User: I want to understand a nanobody's grip on a CBS domain protein from Archaeoglobi. The surface it covers is a greasy strand edge beside a proline, flanked by acidic residues on one side and by a basic helix end and a lysine loop on the other. These are the sequences, each numbered sequentially.

Target: MRVEEIMNKRVEFVGPDITVLEVIEKIVNKRIRVVVVRFKEGEYGVITIRDIVFKCLAKGADPEAMKAHEIASKPIIAVEKGTSLKDLISIMERSKISNVFVKEGDKIIGYVSLTEVIAGYLIGRLL

Starting nanobody: EVQLVESGGGLVQAGGSLRLSCVASGIDIDGYLMAWYRQPPGNERDWVATIAADVKQYADSVKGRFTVSRDNAKNTLYLQMNSLEPEDTATYYCWDNLADIWGQGTLVTVSS

Predicted structure:
């Protein structure tokens, strides 16, 4: 089973200077779990729902004033399309990370979290 | 108690090479997500390179010139910097994802 067969394709890209409120709106309206921040060519960060709650809201910051780059986590880890699920799980376990992005050339095309891994296991059992 | 200590910085002529070291203590770095960053004088800290398990990623500006590697026996992260340019002048920092800690930095100055 390859990572692109189970990955979450619901990836939204934003610039570093949009507001955290705009990020919240994208997450809620598009029903997504992550937003990828594009800083410059080949340089990405990620904003998760956890980042918004703990780096902005919990601190009492104003999401209309705070910018995406202020809460984005860098770096992201990406593997090529065609990477096996087994190899991806090994990377997650050895690196102590829960999210790995999938790229095709220079383009991010999706991500795999622990949720996608478990769902992929269940799908593999059906056949 | 977790510490990262960078070393190996210095003054080098353009076209030269340096190898930076980041010695970790208080954690075992085998496989861990770690990164090198740099802060040019008067500028923001920029990402340079990442290593996670055997996955290595580089900023476009250093790709082909810089290599990140890890020696698990010495608990040390390396950055080999070749074909150095004046634009590479910066303080270089090692970062560990799990502990979310930074080293104190090591200065690299590339003269033209």
């Amino acid at each position: 089973m390859r990572v692109e067969e189970i990955m979450n394709k619901r990836v939204e890209f934003v610039g570093p200077d949009i507001t955290v409120l705009e990020v919240i709106e994208k997450i809620v309206n598009k029903r997504i779990r992550v937003v990828v921040v594009r800083f410059k060519e080949g340089e990405y960060g990620v904003i998760t729902i956890r980042d918004i709650v703990f780096k902005c809201l919990a601190k009492g910051a104003d999401p209309e004033a705070m910018k995406a780059h202020e809460i984005a986590s860098k770096p992201i880890i990406a593997v090529e399309k065609g990477t096996s699920l087994k190899d991806l799980i090994s990377i997650m376990e050895r690196s102590k990370i829960s999210n790995v992005f999938v790229k095709e050339g220079d383009k991010i095309i999706g991500y795999v979290s622990l949720t996608e891994v478990i769902a992929g296991y269940l799908i593999g059992r059906l056949l | 108690e977790v510490q990262l200590v960078e070393s190996g910085g210095g003054l080098v002529q353009a076209g030269g090479s340096l190898r930076l070291s980041c010695v970790a203590s208080g954690i075992d770095i085998d496989g861990y997500l770690m990164a090198w960053y740099r802060q040019p004088p008067g500028n923001e800290r920029d990402w340079v390179a990442t290593i996670a398990a055997d996955v290595k990623q580089y900023a476009d500006s250093v790709k082909g010139r810089f290599t990140v590697s890890r020696d698990n026996a010495k608990n040390t992260l390396y950055l080999q910097m070749n074909s150095l340019e004046p634009e590479d002048t910066a303080t270089y920092y090692c970062w560990d994802n799990l502990a979310d800690i930074w080293g104190q930095g090591t200065l690299v100055t590339v003269s033209s």

What holds them together at the outset?

Advisor: First, a caution: the structures and the binding changes discussed here all come from computation, and none has been measured. In the model, the binder's L33, A52 and Q57 meet the target's I77, with Q57's side chain also hydrogen-bonding to the backbone of I76 and A78. The binder's W47, T50 and W95 lie against P75. Its D54 forms a salt bridge with R94, and Y32 rests on K96. That is the first reference.

User: Take D30H+A35I. D30 only grazes the target's R94, while A35 sits against P75. Rank it against the reference: which is predicted to bind more strongly?

Advisor: The reference is predicted to bind more strongly, so it stays. Neither new side chain settles into a reliable position. Isoleucine is bulkier than alanine and may crowd P75, but the two substitutions came together and can't be separated.

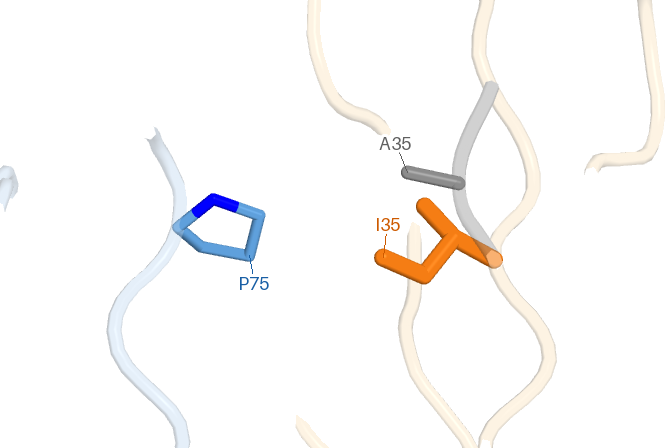
A35I beside the target's P75, with the old side chain in gray, the new one in orange and the target in blue. The close-ups each come from a single predicted structure, whose polar contacts are dashed; a bond that most other predictions lack is treated as absent in the text.

User: Next, G31L+Y32R+T50V. G31's backbone hydrogen-bonds to S95, Y32 packs against K96, and T50 touches P75. Does this variant lose or gain predicted affinity?

Advisor: It is predicted to lose affinity, and the reference is kept. The model gives no dependable placement for the three new residues. One plausible problem is R32, which brings a positive charge towards the target's own positive K96.

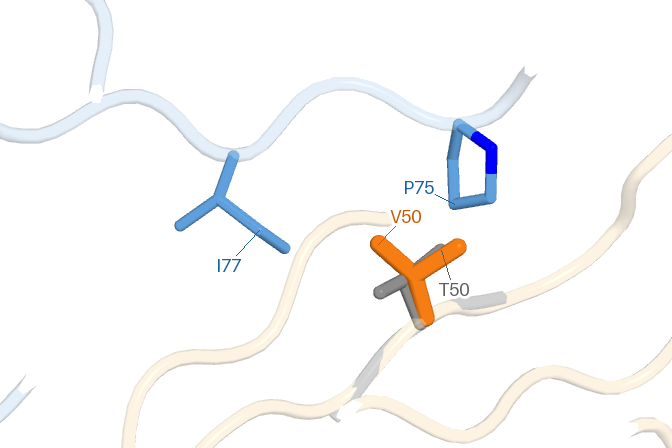
T50V laid onto the earlier design's pose, near the target's P75 and I77.

User: Suppose someone swaps in L33V+A52L. L33 packs on I77 and I97, and A52 on I77. Is that an upgrade for binding?

Advisor: No, a predicted downgrade; the reference stands. No trustworthy contacts emerge for either residue. One side chain shrinks while its neighbour grows, which may disturb the fit around I77.

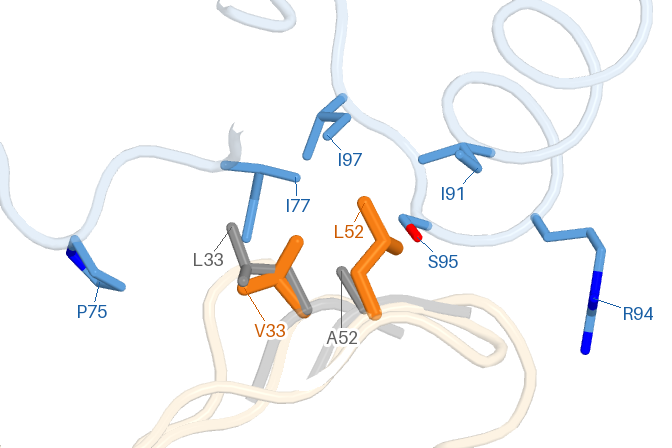
L33V and A52L laid onto the earlier pose, around the target's I77, P75 and I97.

User: Now Y32F+L33Y, at the same K96 and I77/I97 contacts. Which is predicted to bind more strongly, this design or the reference?

Advisor: Neither; they look equivalent in the predictions, and the reference is retained. F32 still packs on K96. Y33 still covers I77 and I97, and its side chain adds a hydrogen bond to the backbone of P75. The binder's L98 also reaches K96. Aromatic rings seem able to preserve this packing, though the extra contacts bring no predicted gain.

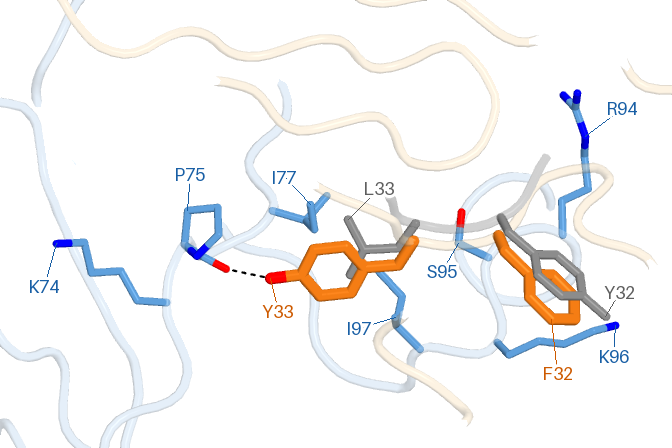
Y32F and L33Y against the target's K96, I77, I97 and P75.

User: What about G31N+L33F+A53G? G31 holds S95 through its backbone, L33 covers I77 and I97, and A53 packs on I91 and R94 while its backbone bonds to S95. Is affinity predicted to fall or rise?

Advisor: It is predicted to fall, so nothing carries forward. None of the three new residues is placed with confidence. Glycine at 53 has no side chain to pack on I91 and R94, which may contribute, but the trio can't be untangled.

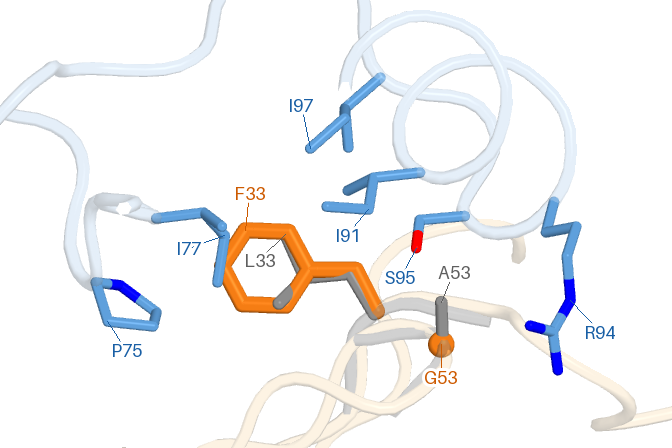
L33F and A53G laid onto the earlier pose, near the target's I77, I91, R94 and S95.

User: And T50G+D54P? T50 packs on P75, and D54 forms the salt bridge with R94. Would that be an upgrade?

Advisor: No, a downgrade by prediction, and the reference remains. Neither replacement has a reliable position. Proline has no charge with which to pair with R94, a likely part of the loss.

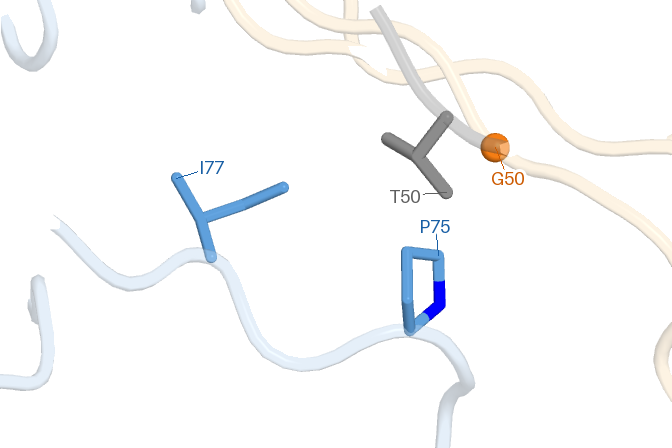
T50G near the target's P75 and I77.

User: Rank Y32G+D54H+N97S against the reference. Y32 packs on K96, D54 pairs with R94, and N97 lies only loosely near K96 and I97.

Advisor: The reference is the stronger binder in the predictions and is kept. The new residues have no well-defined contacts. Glycine removes the whole ring that covered K96, and histidine lacks aspartate's negative charge; either could matter.

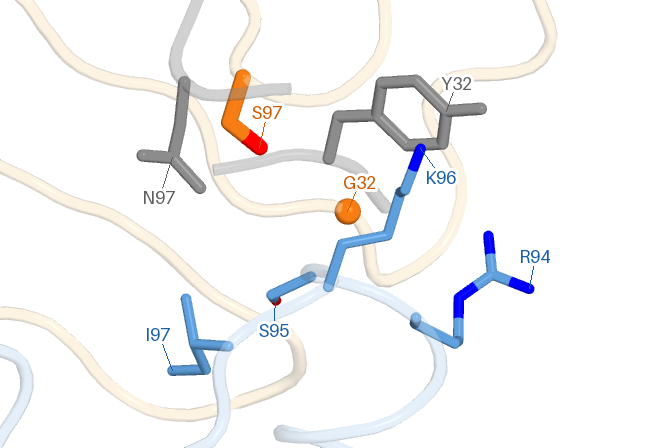
Y32G and N97S near the target's K96, I97, R94 and S95.

User: Consider G31N+A59K. G31 offers its backbone to S95, while A59 has no steady contact with the target. Does this lose or gain predicted affinity?

Advisor: It gains affinity, by a large predicted margin, and becomes the new reference. K59 packs on E41 and forms a salt bridge with it, while N31 packs on R94. Y32 now also touches S95, and D60 pairs with E41 backbone to backbone. One blemish is the binder's D46, close to the like-charged E43. The new pairing of opposite charges at E41 is a natural explanation, though the two substitutions weren't separated.

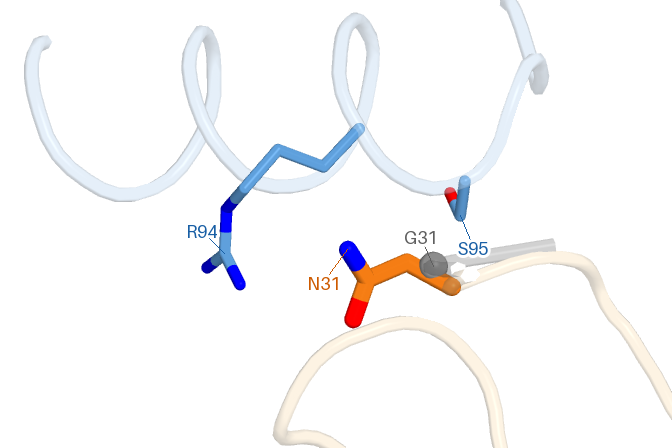
G31N near the target's R94 and S95.

User: On that reference, try Y32V+A35G. Y32 packs on S95 and K96, and A35 lightly touches P75. An upgrade?

Advisor: No, a severe downgrade in the predictions, and the reference holds. The model no longer places either residue securely. Both side chains shrink, which may leave the surface poorly filled.

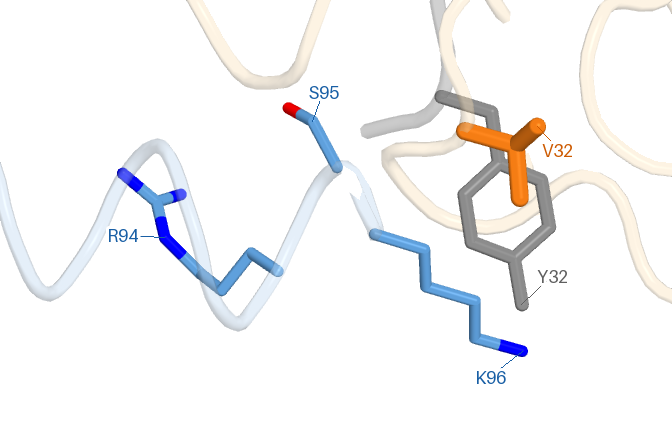
Y32V near the target's S95, K96 and R94.

User: How does T50N+L98D rank? T50 packs on P75; L98 has no steady contact.

Advisor: Neither design is predicted to be stronger; they look equivalent, and the reference is unchanged. N50 still packs on P75, and D98 forms a salt bridge with K96. Opposite charges suit each other there, yet the contacts don't show why the new bridge brings no predicted benefit.

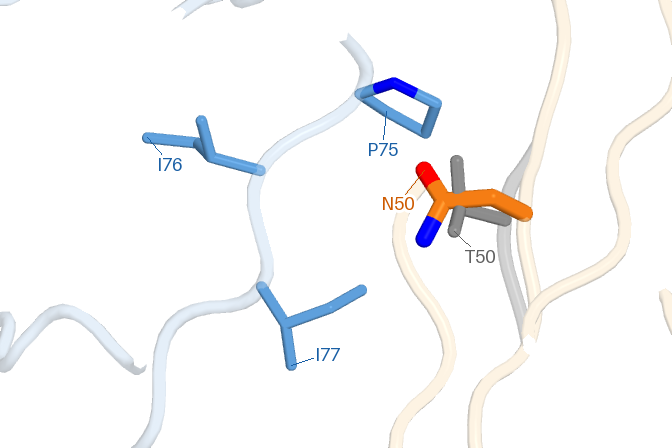
T50N near the target's P75, I76 and I77.

User: Then N31D+Y32Q. N31 packs on R94, and Y32 on S95 and K96. Is affinity predicted to drop or improve?

Advisor: It improves in the predictions, and this design becomes the reference. D31 keeps its packing on R94, adds a salt bridge to it, and makes a backbone hydrogen bond to S95. Q32 has only light contact with R94, S95 and K96. The added charge pairing probably outweighs the lost ring packing.

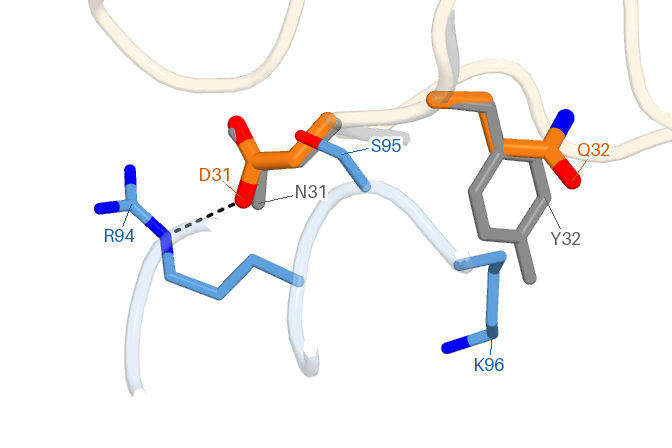
N31D and Y32Q near the target's R94, S95 and K96.

User: Now T50N+N97R+L98D. T50 packs on P75, N97 hardly meets I97, and L98 has no settled contact. Would that be an upgrade?

Advisor: Yes, a predicted upgrade, and it is carried forward. N50 keeps P75, R97's side chain hydrogen-bonds to the backbone of K96, and D98 comes only loosely near K96. L33 lets go of I97. Since T50N+L98D made no predicted difference on an earlier reference, R97 is a likely contributor, but the background has changed, so that isn't proof.

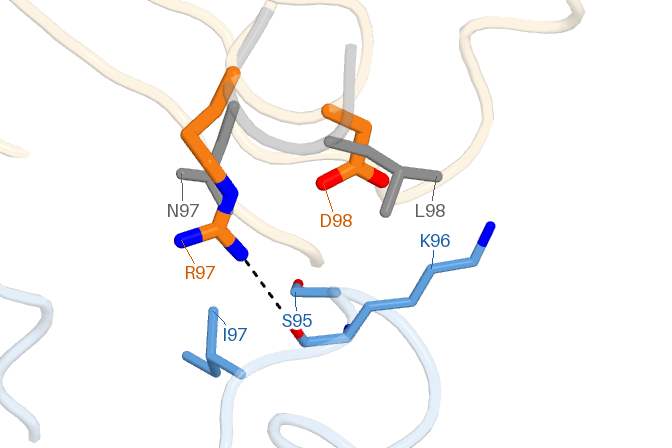
N97R and L98D near the target's K96, S95 and I97.

User: Rank D54E+Q57Y+R97Y. D54 pairs with R94, Q57's side chain bonds to the backbone of I76 and A78, and R97's to that of K96.

Advisor: The reference is predicted to bind far more strongly and stays in place. The three newcomers lack credible positions. Glutamate keeps the charge at 54, so suspicion falls more on the tyrosines, which are bulky and may not replace the lost hydrogen bonds.

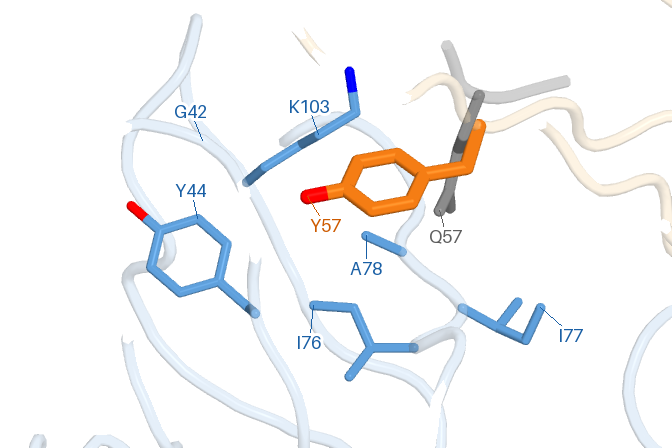
Q57Y near the target's I76, I77 and A78.

User: What of N50L+Y58R? N50 packs on P75, and Y58 skims E41. Loss or gain of affinity?

Advisor: A large loss is predicted, and the reference survives. Neither new residue is confidently placed. Arginine's charge should suit E41, so simple charge matching doesn't account for the result, and the contacts offer no better answer.

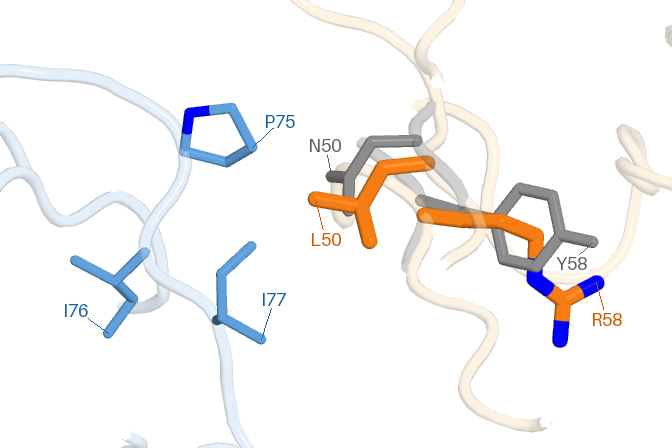
N50L and Y58R near the target's P75, I76 and I77.

User: Suppose someone swaps in D31G+A53V. D31 has its salt bridge and packing on R94 plus a backbone bond to S95; A53 packs on R94 and also bonds to S95 through its backbone. Upgrade?

Advisor: Yes, an upgrade in the predictions, and the new reference. G31 keeps the backbone bond to S95, and V53 packs on I91 and R94. D30 takes over the salt bridge to R94, while D54 gives its own up. Q32 hydrogen-bonds to K96, and D98 packs there. Valine's larger greasy surface probably suits I91, though its effect isn't isolated from that of glycine.

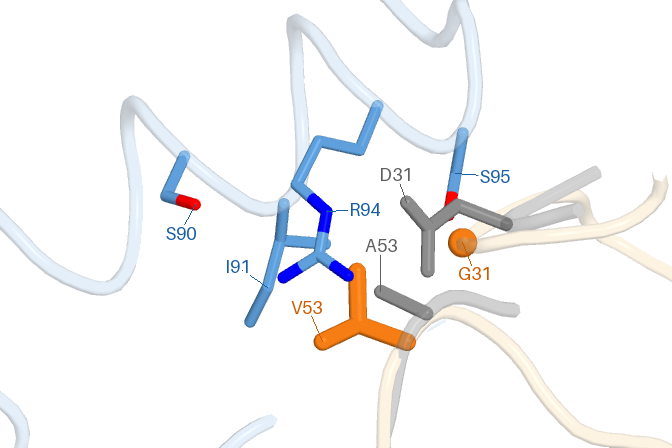
D31G and A53V near the target's R94, S95, I91 and S90.

User: Rank L33P+Q57L. L33 packs on P75 and I77; Q57 packs on I77 and bonds to the backbone of I76 and A78.

Advisor: The reference is much the stronger in the predictions, so it remains. P33 shifts to S95, and L57 packs on I76, A78 and K103. W47 gains G42 and P75, and N50 bonds to the backbone of I76, but Q32 and D98 lose K96, and V55 loses I77. Leucine can't make glutamine's side-chain hydrogen bonds, a probable part of the cost.

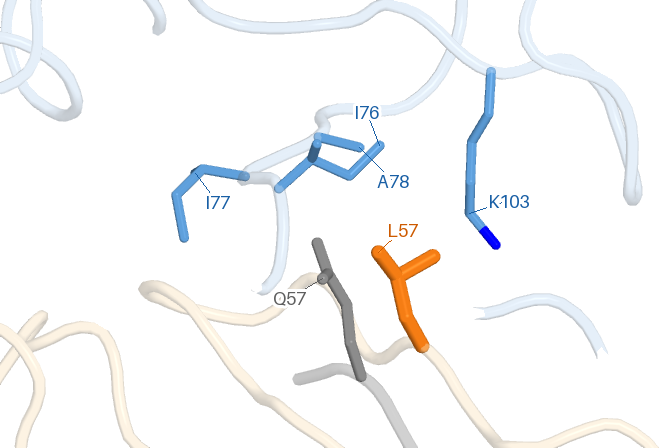
Q57L near the target's I76, I77, A78 and K103.

User: And G31T+D98Y? G31 bonds to S95 through its backbone, and D98 packs on K96 and forms a salt bridge with it. Does affinity suffer or benefit?

Advisor: It suffers badly in the predictions, and the reference is retained. Neither new residue finds a stable position. Tyrosine lacks the negative charge that paired with K96, which may explain some of the loss.

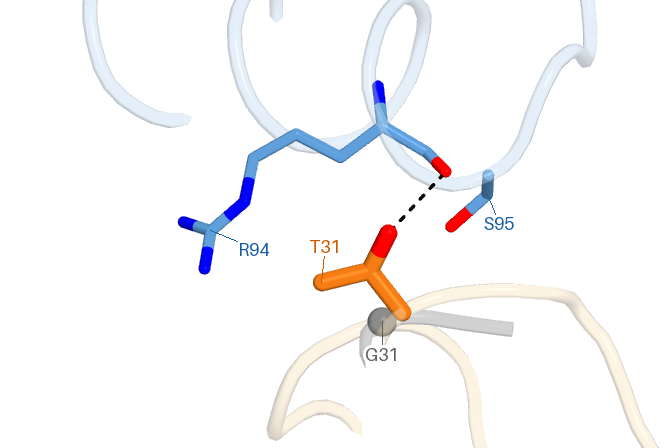
G31T near the target's S95 and R94.

User: Which design is best overall, and how does it differ from the start?

Advisor: The best is the one that came from D31G+A53V. It is predicted to bind far more strongly than the start, from which it differs by Y32Q, T50N, A53V, A59K, N97R and L98D; position 31 is glycine again.

Best design: EVQLVESGGGLVQAGGSLRLSCVASGIDIDGQLMAWYRQPPGNERDWVANIAVDVKQYKDSVKGRFTVSRDNAKNTLYLQMNSLEPEDTATYYCWDRDADIWGQGTLVTVSS

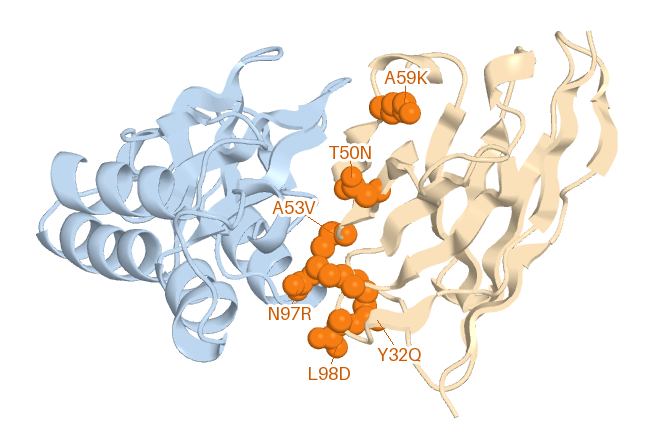
The whole complex, target in pale blue and binder in pale orange, with the side chains that differ from the start shown as orange spheres.

User: So what does this target want from a binder?

Advisor: The predictions favor a greasy centre ringed by matched charges. At the centre, keep Q57, whose side chain bonds to the strand backbone; both designs that replaced it fared far worse, though always with other changes. Position 33 favors leucine, with tyrosine tolerated alongside F32, while valine, phenylalanine and proline appeared only in losing combinations. A small alanine is favored at 35 and 52. At 50, threonine and asparagine both pack on P75, whereas valine, glycine and leucine came only in losing sets.

At the edges, the predictions favor a positive side chain at 59 for E41 and a negative one at 98 for K96, with R97 reaching the K96 backbone. R94 wants a negative partner, and D30, D31 or D54 can each supply it. Position 31 works as glycine, asparagine or aspartate, but leucine and threonine featured only in losses. Valine at 53 suits I91 and R94.

Avoid giving up these charges or crowding the proline and strand. The binder's D46 still sits near the like-charged E43, an apparent weak point that no design here tests. Most substitutions came in groups, so treat these as leanings rather than rules.